The nanobody in this account covered a face of its target, the vertebrate protein SEC13 homolog, built mostly from neighboring strands with a few loops at the edge. That face mixes positive charge, broad aromatic side chains and stretches of strand backbone open to hydrogen bonding. Every structure and every outcome below was computed, by scoring modelled interfaces, and nothing was measured in a laboratory. Residues are numbered sequentially along each chain shown.

Target, SEC13 homolog: IGCNAVSWGPVMAPMGGGTPQGPCGQKPIRRFVSGGCDNLVKIWREKDGQWVEEQKLEAHSDWVRDVAWAPSIGLPISTIASCAQDGRVYVWRCEDPSGSSWVAKLLHKFGDVVWHVSWSITGSILAVSGGDNRVTLWQESQQGQWVCVSDVDKSPDGSDDQP

Starting nanobody: QVKLQESGGGLVQPGGSLRLSCASSVPVFSIDSMGWYRQAPGKQRELVAGINSGGNTNYADSVKGRFTISRDDAKNTVFLQMNSLTTEDTAVYYCNADTTRGTTLMEYWGQGTQVTVSS

Backbone model:
């Protein structure tokens, strides 16, 4: 089974947050995400020197081509983007500090394979590129709706109108 | 669950226009993506047009410039305006709604409405 992409999550403080006392309470939590030809986005966590699969995220219906974990802004919110052969881009969120309660949001259905996703340095904008030779930039509205805020793919001579 | 009801199909001459409607049992604003697919006899179902919850649209190359998808949140309805129809557009048109529950995609489909373009 092929793995097409991996992305590191930010290092997180252990549960119990503000006062991690004692020897066991100081170990940071490390995670990464993978995506591959089993159509799964998988979240992995380091436990006792080993990497274990913590979550399977199953919304894609074809090979996952890329995954990207958004940088942390200091809040205990985890955000992952994924894209696939199925032409879909999902944003996955976990607001649960334990890392166990993930929800998906379908960002957009593109007309062809989506090859790459990448977060801006602050995590506020997602860049998406695919087989239609277009790069689009996406931002979430205050109501949780994903809106294309820029189309970076250069129209050769105005044959395509920009949104 | 989400229930979808299509209307507006029928027989039209080449060059004519039709407007399809898809009424949703839930607010269309809350659905991640809605759209129209079509299936001609002997062919696979294909995406015609889609609109996400943020209002961004996508069109099949074969219909760009002729078809327009739009959304009316007050009526919980998605429309497909089809202009300059040709016999190649003859198909059953299906409304689709995609939303997520937890980590799973939930796909909903209408029963379809026939569009026939012939003189």
């Amino acid at each position: 089974i092929g793995c097409n992409a991996v992305s590191w999550g930010p290092v997180m403080a252990p549960m119990g947050g503000g006062t991690p006392q004692g020897p066991c309470g100081q170990k940071p939590i490390r995670r990464f995400v993978s995506g591959g030809c089993d159509n799964l986005v998988k979240i992995w966590r380091e436990k006792d020197g080993q990497w274990v699969e913590e979550q399977k995220l199953e919304a894609h219906s074809d090979w996952v081509r890329d995954v990207a974990w958004a940088p942390s802004i200091g809040l205990p919110i985890s955000t992952i983007a994924s894209c696939a052969q199925d032409g879909r881009v999902y944003v996955w969120r976990c607001e649960d500090p334990s890392g166990s309660s993930w929800v998906a949001k379908l960002l957009h259905k593109f007309g062809d394979v989506v090859w790459h996703v990448s977060w801006s340095i602050t995590g506020s904008i997602l860049a998406v590129s695919g087989g239609d030779n277009r790069v689009t930039l996406w931002q979430e509205s205050q109501q949780g709706q994903w809106v294309c805020v820029s189309d970076v793919d250069k129209s050769p001579d105005g044959s395509d109108d920009q949104p | 669950q989400v229930k979808l009801q299509e209307s507006g199909g029928g027989l039209v001459q080449p060059g004519g226009s039709l407007r399809l409607s898809c009424a949703s049992s839930v607010p269309v604003f809350s659905i991640d993506s809605m759209g129209w697919y079509r299936q001609a006899p002997g062919k696979q179902r294909e995406l015609v047009a889609g609109i996400n919850s943020g209002g961004n649209t996508n069109y099949a190359d074969s219909v760009k410039g002729r078809f327009t998808i739009s959304r009316d949140d007050a009526k919980n309805t998605v429309f497909l305006q089809m202009n300059s129809l040709t016999t190649e557009d003859t198909a059953v048109y299906y409304c689709n709604a995609d939303t997520t529950r937890g980590t799973t995609l939930m796909e909903y489909w209408g029963q379809g409405t026939q569009v026939t373009v012939s003189s």

In the starting model, three of the binder's loops did most of the work. In CDR1, D32 formed a salt bridge with the target's K105 and a hydrogen bond to the backbone of its L106. In CDR2, N52 and N56 reached the backbone of the target's L107, W146 and C148. In CDR3, D98 sat between the target's R88 and K109, T100 and G102 met its A104, and L105 lay against its R88 and Y90. Each variant below was compared with the best design so far, which at first was this starting nanobody.

The first variant carried D32E, in CDR1, and it scored below the starting design. E32 still packed on the target's K105 and L106 and kept the hydrogen bond to the backbone of L106, but the salt bridge with K105 was gone. Elsewhere, the binder's L105 lost its packing on R88 and Y90. Glutamate has the same charge as aspartate on a longer side chain, so the extra length probably suited this spot less well. D32 stayed.

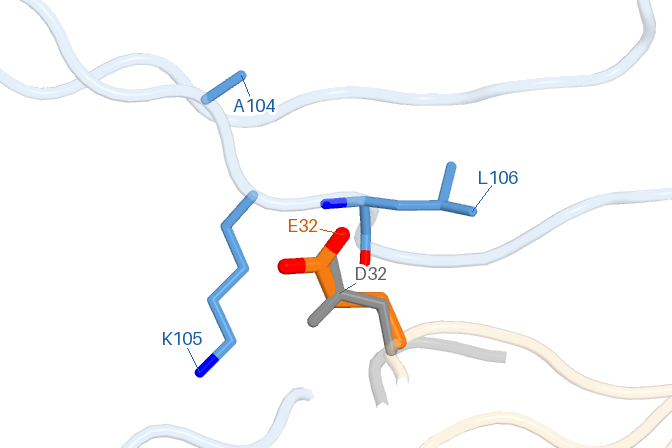
D32E in close-up, with the old side chain in gray, the new one in orange and the target's A104, K105 and L106 in blue. Each close-up shows one of several predicted models, with close polar atoms joined by dashes; only those that persist from model to model count as bonds in the text.

T100S changed a CDR3 residue, and the variant scored far below the best design so far. T100 had packed on the target's Y90 and A104 while its side chain hydrogen-bonded to the backbone of A104. The serine variant gave no pose that could be trusted, so its new contacts are unknown. Serine keeps the hydroxyl but lacks threonine's methyl group, and the loss of that small greasy contact may have mattered. T100 was kept.

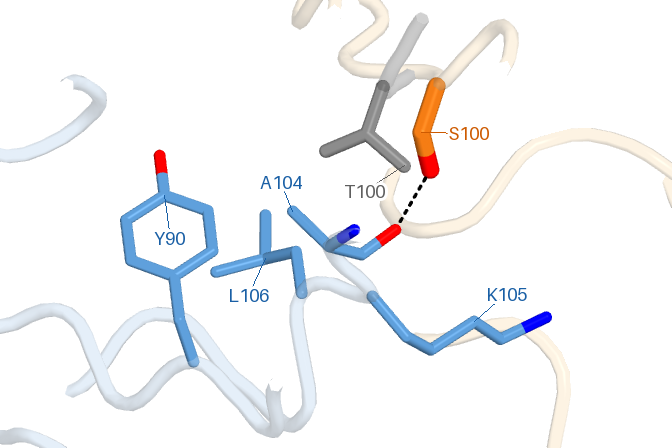
T100S beside the target's Y90, A104, K105 and L106.

Also in CDR3, D98E scored above the best design so far and was carried forward. Both acids formed salt bridges with the target's R88 and K109 and packed on K109, so the listed contacts do not show what improved. One inference is that the longer glutamate reached its two positive partners more comfortably.

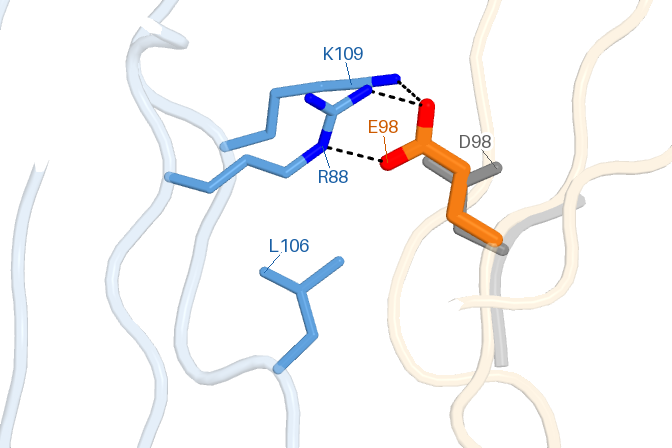
D98E facing the target's R88, L106 and K109.

The next variant combined N56I in CDR2 with E98Q and G102D in CDR3. It scored far below the best design so far, and its modelled pose was too uncertain to read. Before the edits, N56 packed on the target's W138, V147 and C148 and hydrogen-bonded to the backbone of C148, E98 held its two salt bridges, and G102 paired backbone to backbone with A104. Glutamine has no charge to offer R88 and K109, which may have hurt, but this variant alone cannot divide the blame. None of the three edits was kept.

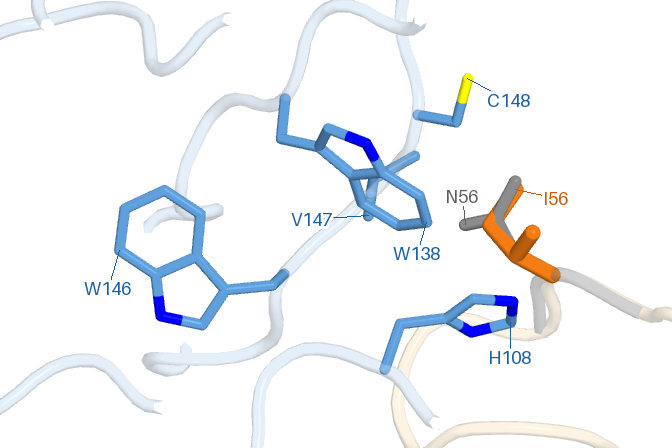
N56I, laid onto the earlier design's pose, near the target's H108, W138, W146, V147 and C148.

L105P, toward the end of CDR3, scored above the best design so far and became part of it. L105 had packed on the target's R88 and Y90, whereas P105 packed on A59 instead, and the binder's E98 gained packing on L106. Trading two contacts for one does not obviously explain a gain. Proline's stiffness may have helped hold the loop in a suitable shape.

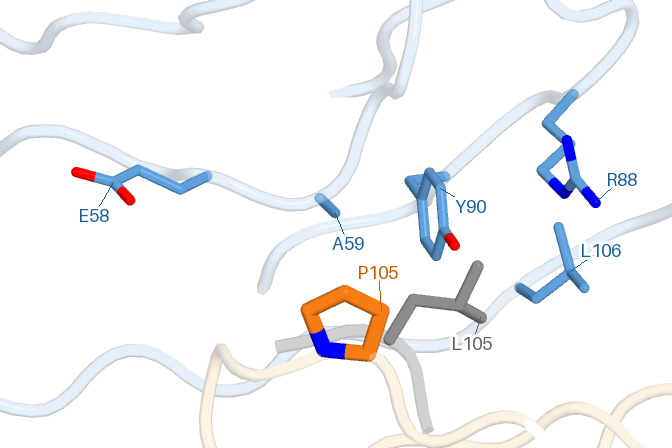
L105P near the target's E58, A59, R88, Y90 and L106.

G102D, now made alone, scored far below the best design so far. D102 still paired backbone to backbone with the target's A104, and a mild clash of like charges between the binder's K64 and the target's R134 even disappeared. The contacts therefore leave the large drop unexplained. Glycine tolerates backbone shapes that other residues resist, so adding any side chain here may carry a cost. G102 remained, and this edit alone could account for much of the earlier triple variant's poor result.

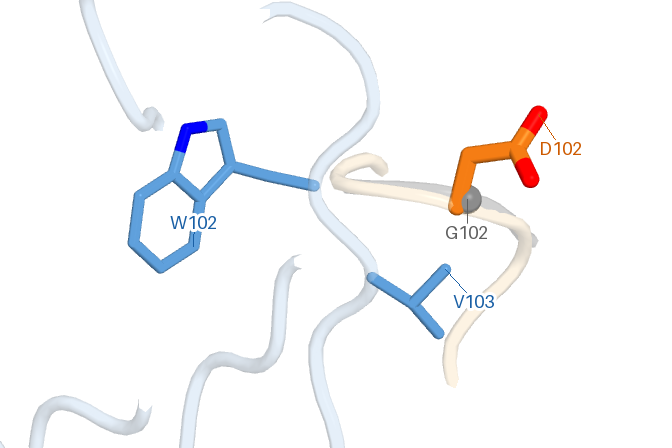
G102D beside the target's W102 and V103.

D32Y returned to CDR1 and scored far below the best design so far. By this stage D32 no longer showed a salt bridge with the target's K105, but it still packed on K105 and L106 and hydrogen-bonded to the backbone of L106. The tyrosine variant had no reliable pose. Tyrosine is much larger and carries no negative charge, a likely poor match for a place that had held a small acid beside a lysine. D32 stayed again.

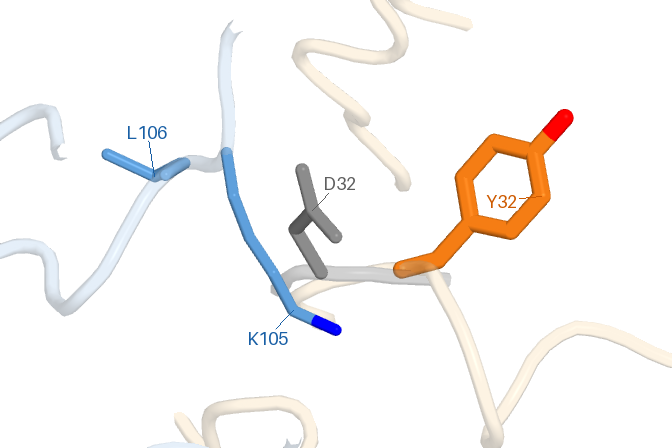
D32Y, laid onto the earlier design's pose, near the target's K105 and L106.

Three edits then came together: S33W in CDR1, with N56F and N58E in CDR2. This variant scored above the best design so far and replaced it. S33 had touched only the target's L106, while W33 packed on L106, H108 and K109. F56 gave up N56's hydrogen bond to the backbone of C148 and its packing on V147, but covered H108, T136, W138 and C148. E58 exchanged hydrogen bonds to the backbone of K109 and F110 for one to H108 and one to the backbone of G111, still packing on F110 although its charge sat close to the like charge of D132. The binder's N52 also gained packing on H108, while its N96 lost a hydrogen bond to K109. The added aromatic surface is a plausible source of the predicted gain, but the three edits were not separated.

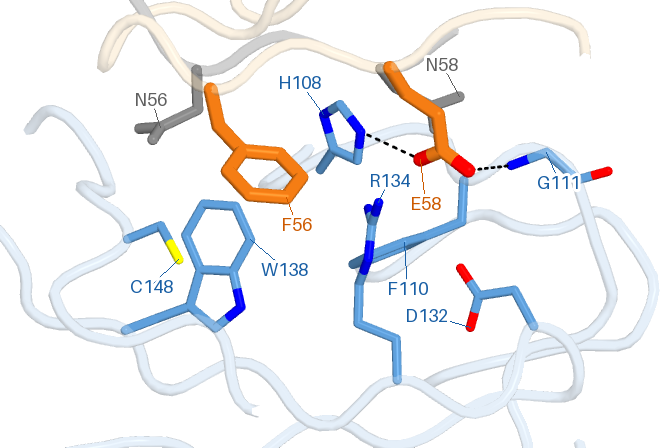
N56F and N58E among the target's H108, F110, G111, D132, R134, W138 and C148.

N52H, in the middle of CDR2, scored far below the best design so far. On paper it looked generous: H52 kept N52's hydrogen bonds to the backbone of the target's L107 and W146, kept packing on H108, and added W138 and W146. The one listed loss was the packing of the binder's S53 on Q145. The contacts do not account for so large a drop, though the bulkier ring may have fitted poorly. N52 was retained.

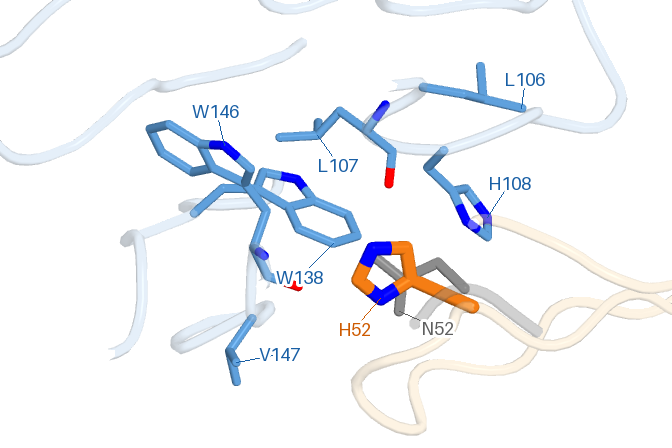
N52H near the target's L106, L107, H108, W138, W146 and V147.

N52I, at the same position, scored below the best design so far. I52 packed on the target's H108 and W138 but lost both hydrogen bonds to the backbone of L107 and W146. D32 regained its salt bridge with K105, while W33 lost H108 and F56 lost T136. A greasy side chain cannot satisfy exposed backbone polar groups, which probably outweighed the extra packing. N52 stayed.

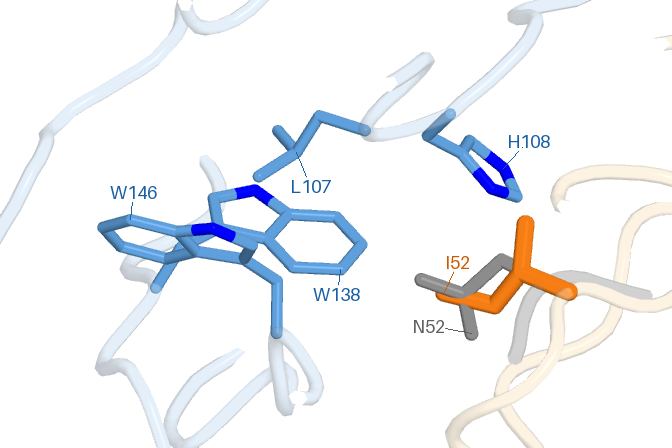
N52I near the target's L107, H108, W138 and W146.

The following variant joined N52I to E58W in CDR2 and E98Y in CDR3, and it scored far below the best design so far. The binder settled in a different pose: I52 lay on the target's W119 and S120, W58 on N133, R134 and V135, and Y98 on L137, V149 and S150. Gone were E98's salt bridges with R88 and K109, and losing that charge match may have helped unseat the original pose. The edits cannot be ranked against each other, and none was kept.

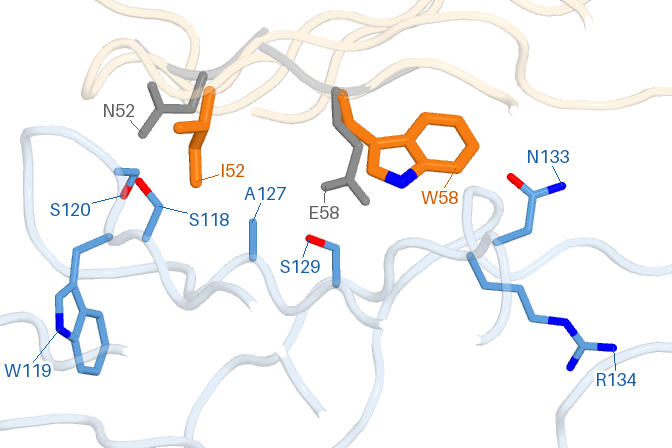
E58W and N52I in the new pose, with the old binder laid onto it, near the target's S118, W119, S120, A127, S129, N133 and R134.

S53N and E58R in CDR2 were combined with G102P in CDR3, and the variant scored below the best design so far. N53 kept S53's backbone hydrogen bond to the target's Q145 and its packing there. R58 hydrogen-bonded to the backbone of K109 and F110, losing E58's bonds to H108 and G111. P102 still paired with A104 and added packing on V103, while F56 lost T136. By charge alone, arginine near D132 looks attractive, so the lower result warns against judging by one pair of charges. The responsible edit is unknown, and all three were dropped.

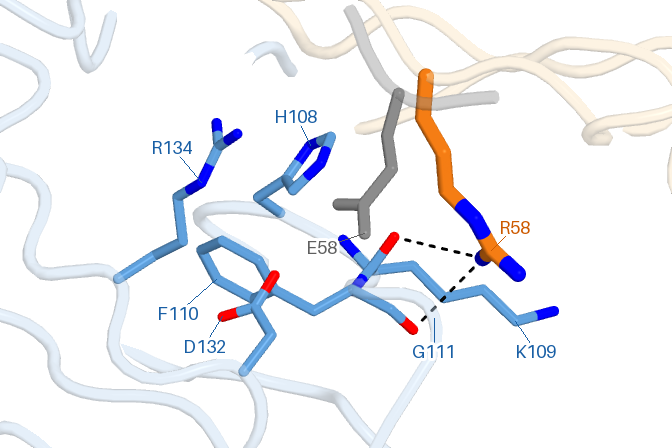
E58R near the target's H108, K109, F110, G111, D132 and R134.

D32V in CDR1, G54E in CDR2 and E98D in CDR3 made up another variant, which scored far below the best design so far. D32 had hydrogen-bonded to the backbone of the target's L106, G54 had made only light contact with Q145, W146 and V147, and E98 had bridged R88 and K109. No dependable pose emerged for the variant. Valine can neither carry D32's charge nor make its hydrogen bond, a probable handicap, but the separate contributions remain unresolved. The best design was unchanged.

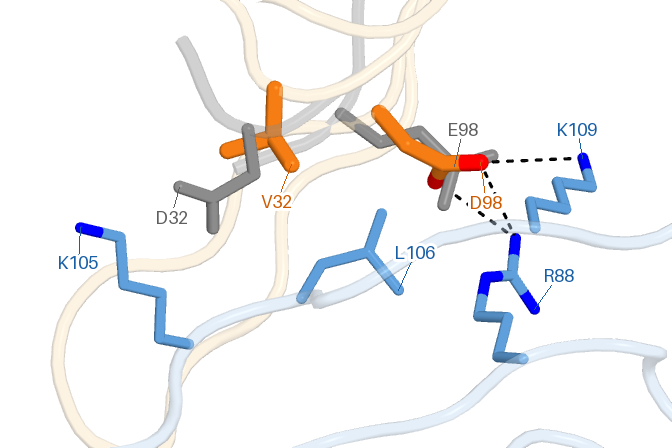
E98D and D32V near the target's R88, K105, L106 and K109.

F56E and E58M in CDR2 came with G102T in CDR3, and this variant too scored below the best design so far. E56 packed on the target's W138, V147 and C148 and hydrogen-bonded to the backbone of C148, but lost F56's contacts with H108 and T136. M58 gave up E58's hydrogen bonds for slight contacts, and T102 lost the backbone pairing with A104. New polar contacts appeared, including D32's salt bridge with K105, yet they did not compensate in the prediction. Less aromatic cover may be part of the reason. None of these edits was carried forward.

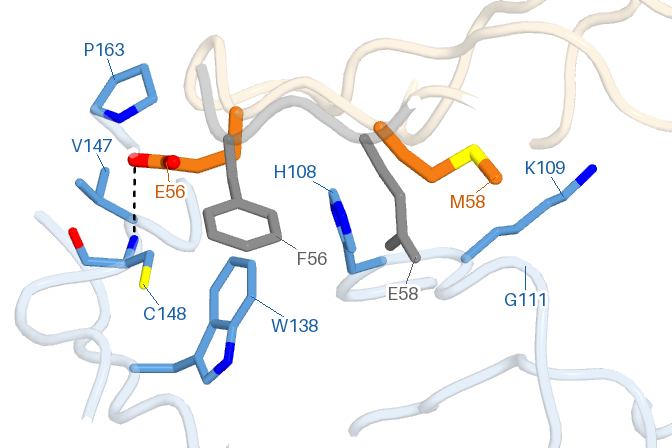
F56E and E58M near the target's H108, K109, G111, W138, V147, C148 and P163.

G102Y, a single CDR3 edit, scored below the best design so far. Y102 preserved the backbone pairing with the target's A104, and D32 regained its salt bridge with K105, so the contacts give no reason for the decline. It fits the idea that a side chain of any kind is unwelcome here. G102 stayed.

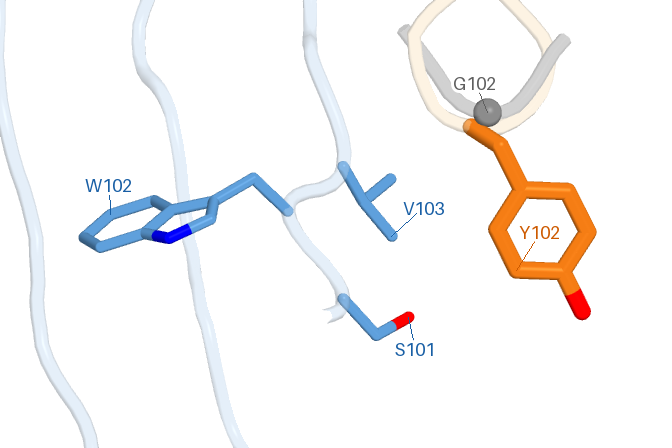
G102Y beside the target's S101, W102 and V103.

F56Y, in CDR2, scored about level with the best design so far and was not adopted. Y56 kept packing on the target's H108, W138 and C148, lost T136, and gained hydrogen bonds to R134 and D151. The new polar contacts may simply have offset what was lost, while the aromatic ring stayed in place.

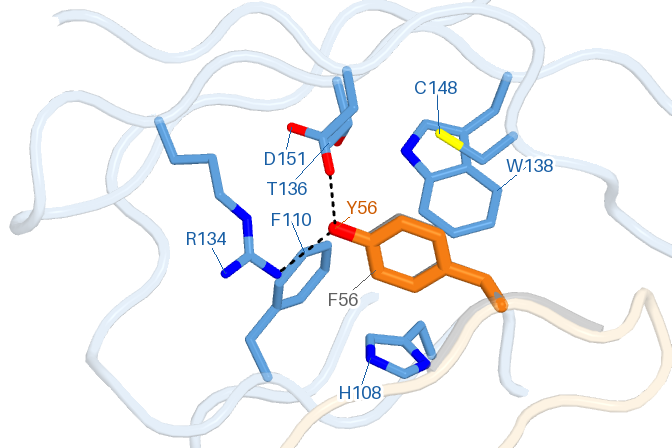
F56Y near the target's H108, F110, R134, T136, W138, C148 and D151.

The overall best was therefore the variant that brought in S33W, N56F and N58E on top of D98E and L105P. It was predicted to score far above the starting nanobody.

Final nanobody: QVKLQESGGGLVQPGGSLRLSCASSVPVFSIDWMGWYRQAPGKQRELVAGINSGGFTEYADSVKGRFTISRDDAKNTVFLQMNSLTTEDTAVYYCNAETTRGTTPMEYWGQGTQVTVSS

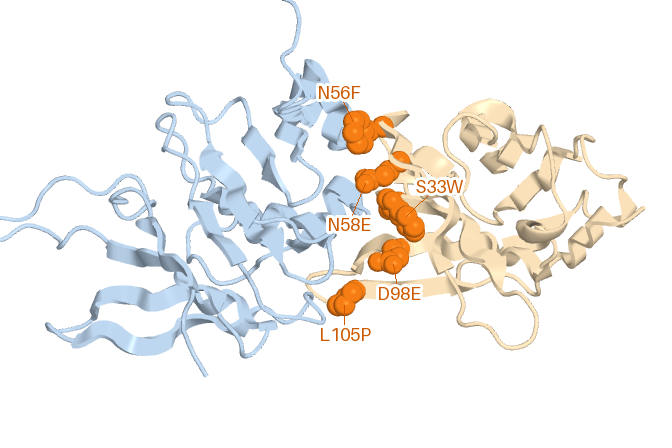
The whole final complex, with the target in pale blue, the binder in pale orange and the side chains that differ from the start as orange spheres.

For this face of SEC13, the predictions favored an acid at binder position 98, opposite the target's R88 and K109, with glutamate ahead of aspartate. They favored aspartate at 32, where a longer acid and a tyrosine each fared worse alone, and threonine at 100, where even serine fell far behind. Position 52 called for asparagine, whose side chain bonded to the backbone of L107 and W146; neither a greasy replacement nor a larger ring served as well. Position 102 favored glycine: aspartate and tyrosine both lost ground alone, and keeping the backbone pairing did not rescue them. Proline at 105 helped by itself.

Other lessons are less certain. An aromatic residue at 56 suited the patch around H108 and W138, with phenylalanine and tyrosine about equal, but phenylalanine arrived alongside tryptophan at 33 and glutamate at 58, so their shares of the gain are unknown. Replacements at 58 were only tried in company. What the predictions advise against is removing the acids at 32 or 98, putting a side chain at 102, or trusting a longer list of contacts as proof of a better design. Whether any of these nanobodies truly binds is unknown.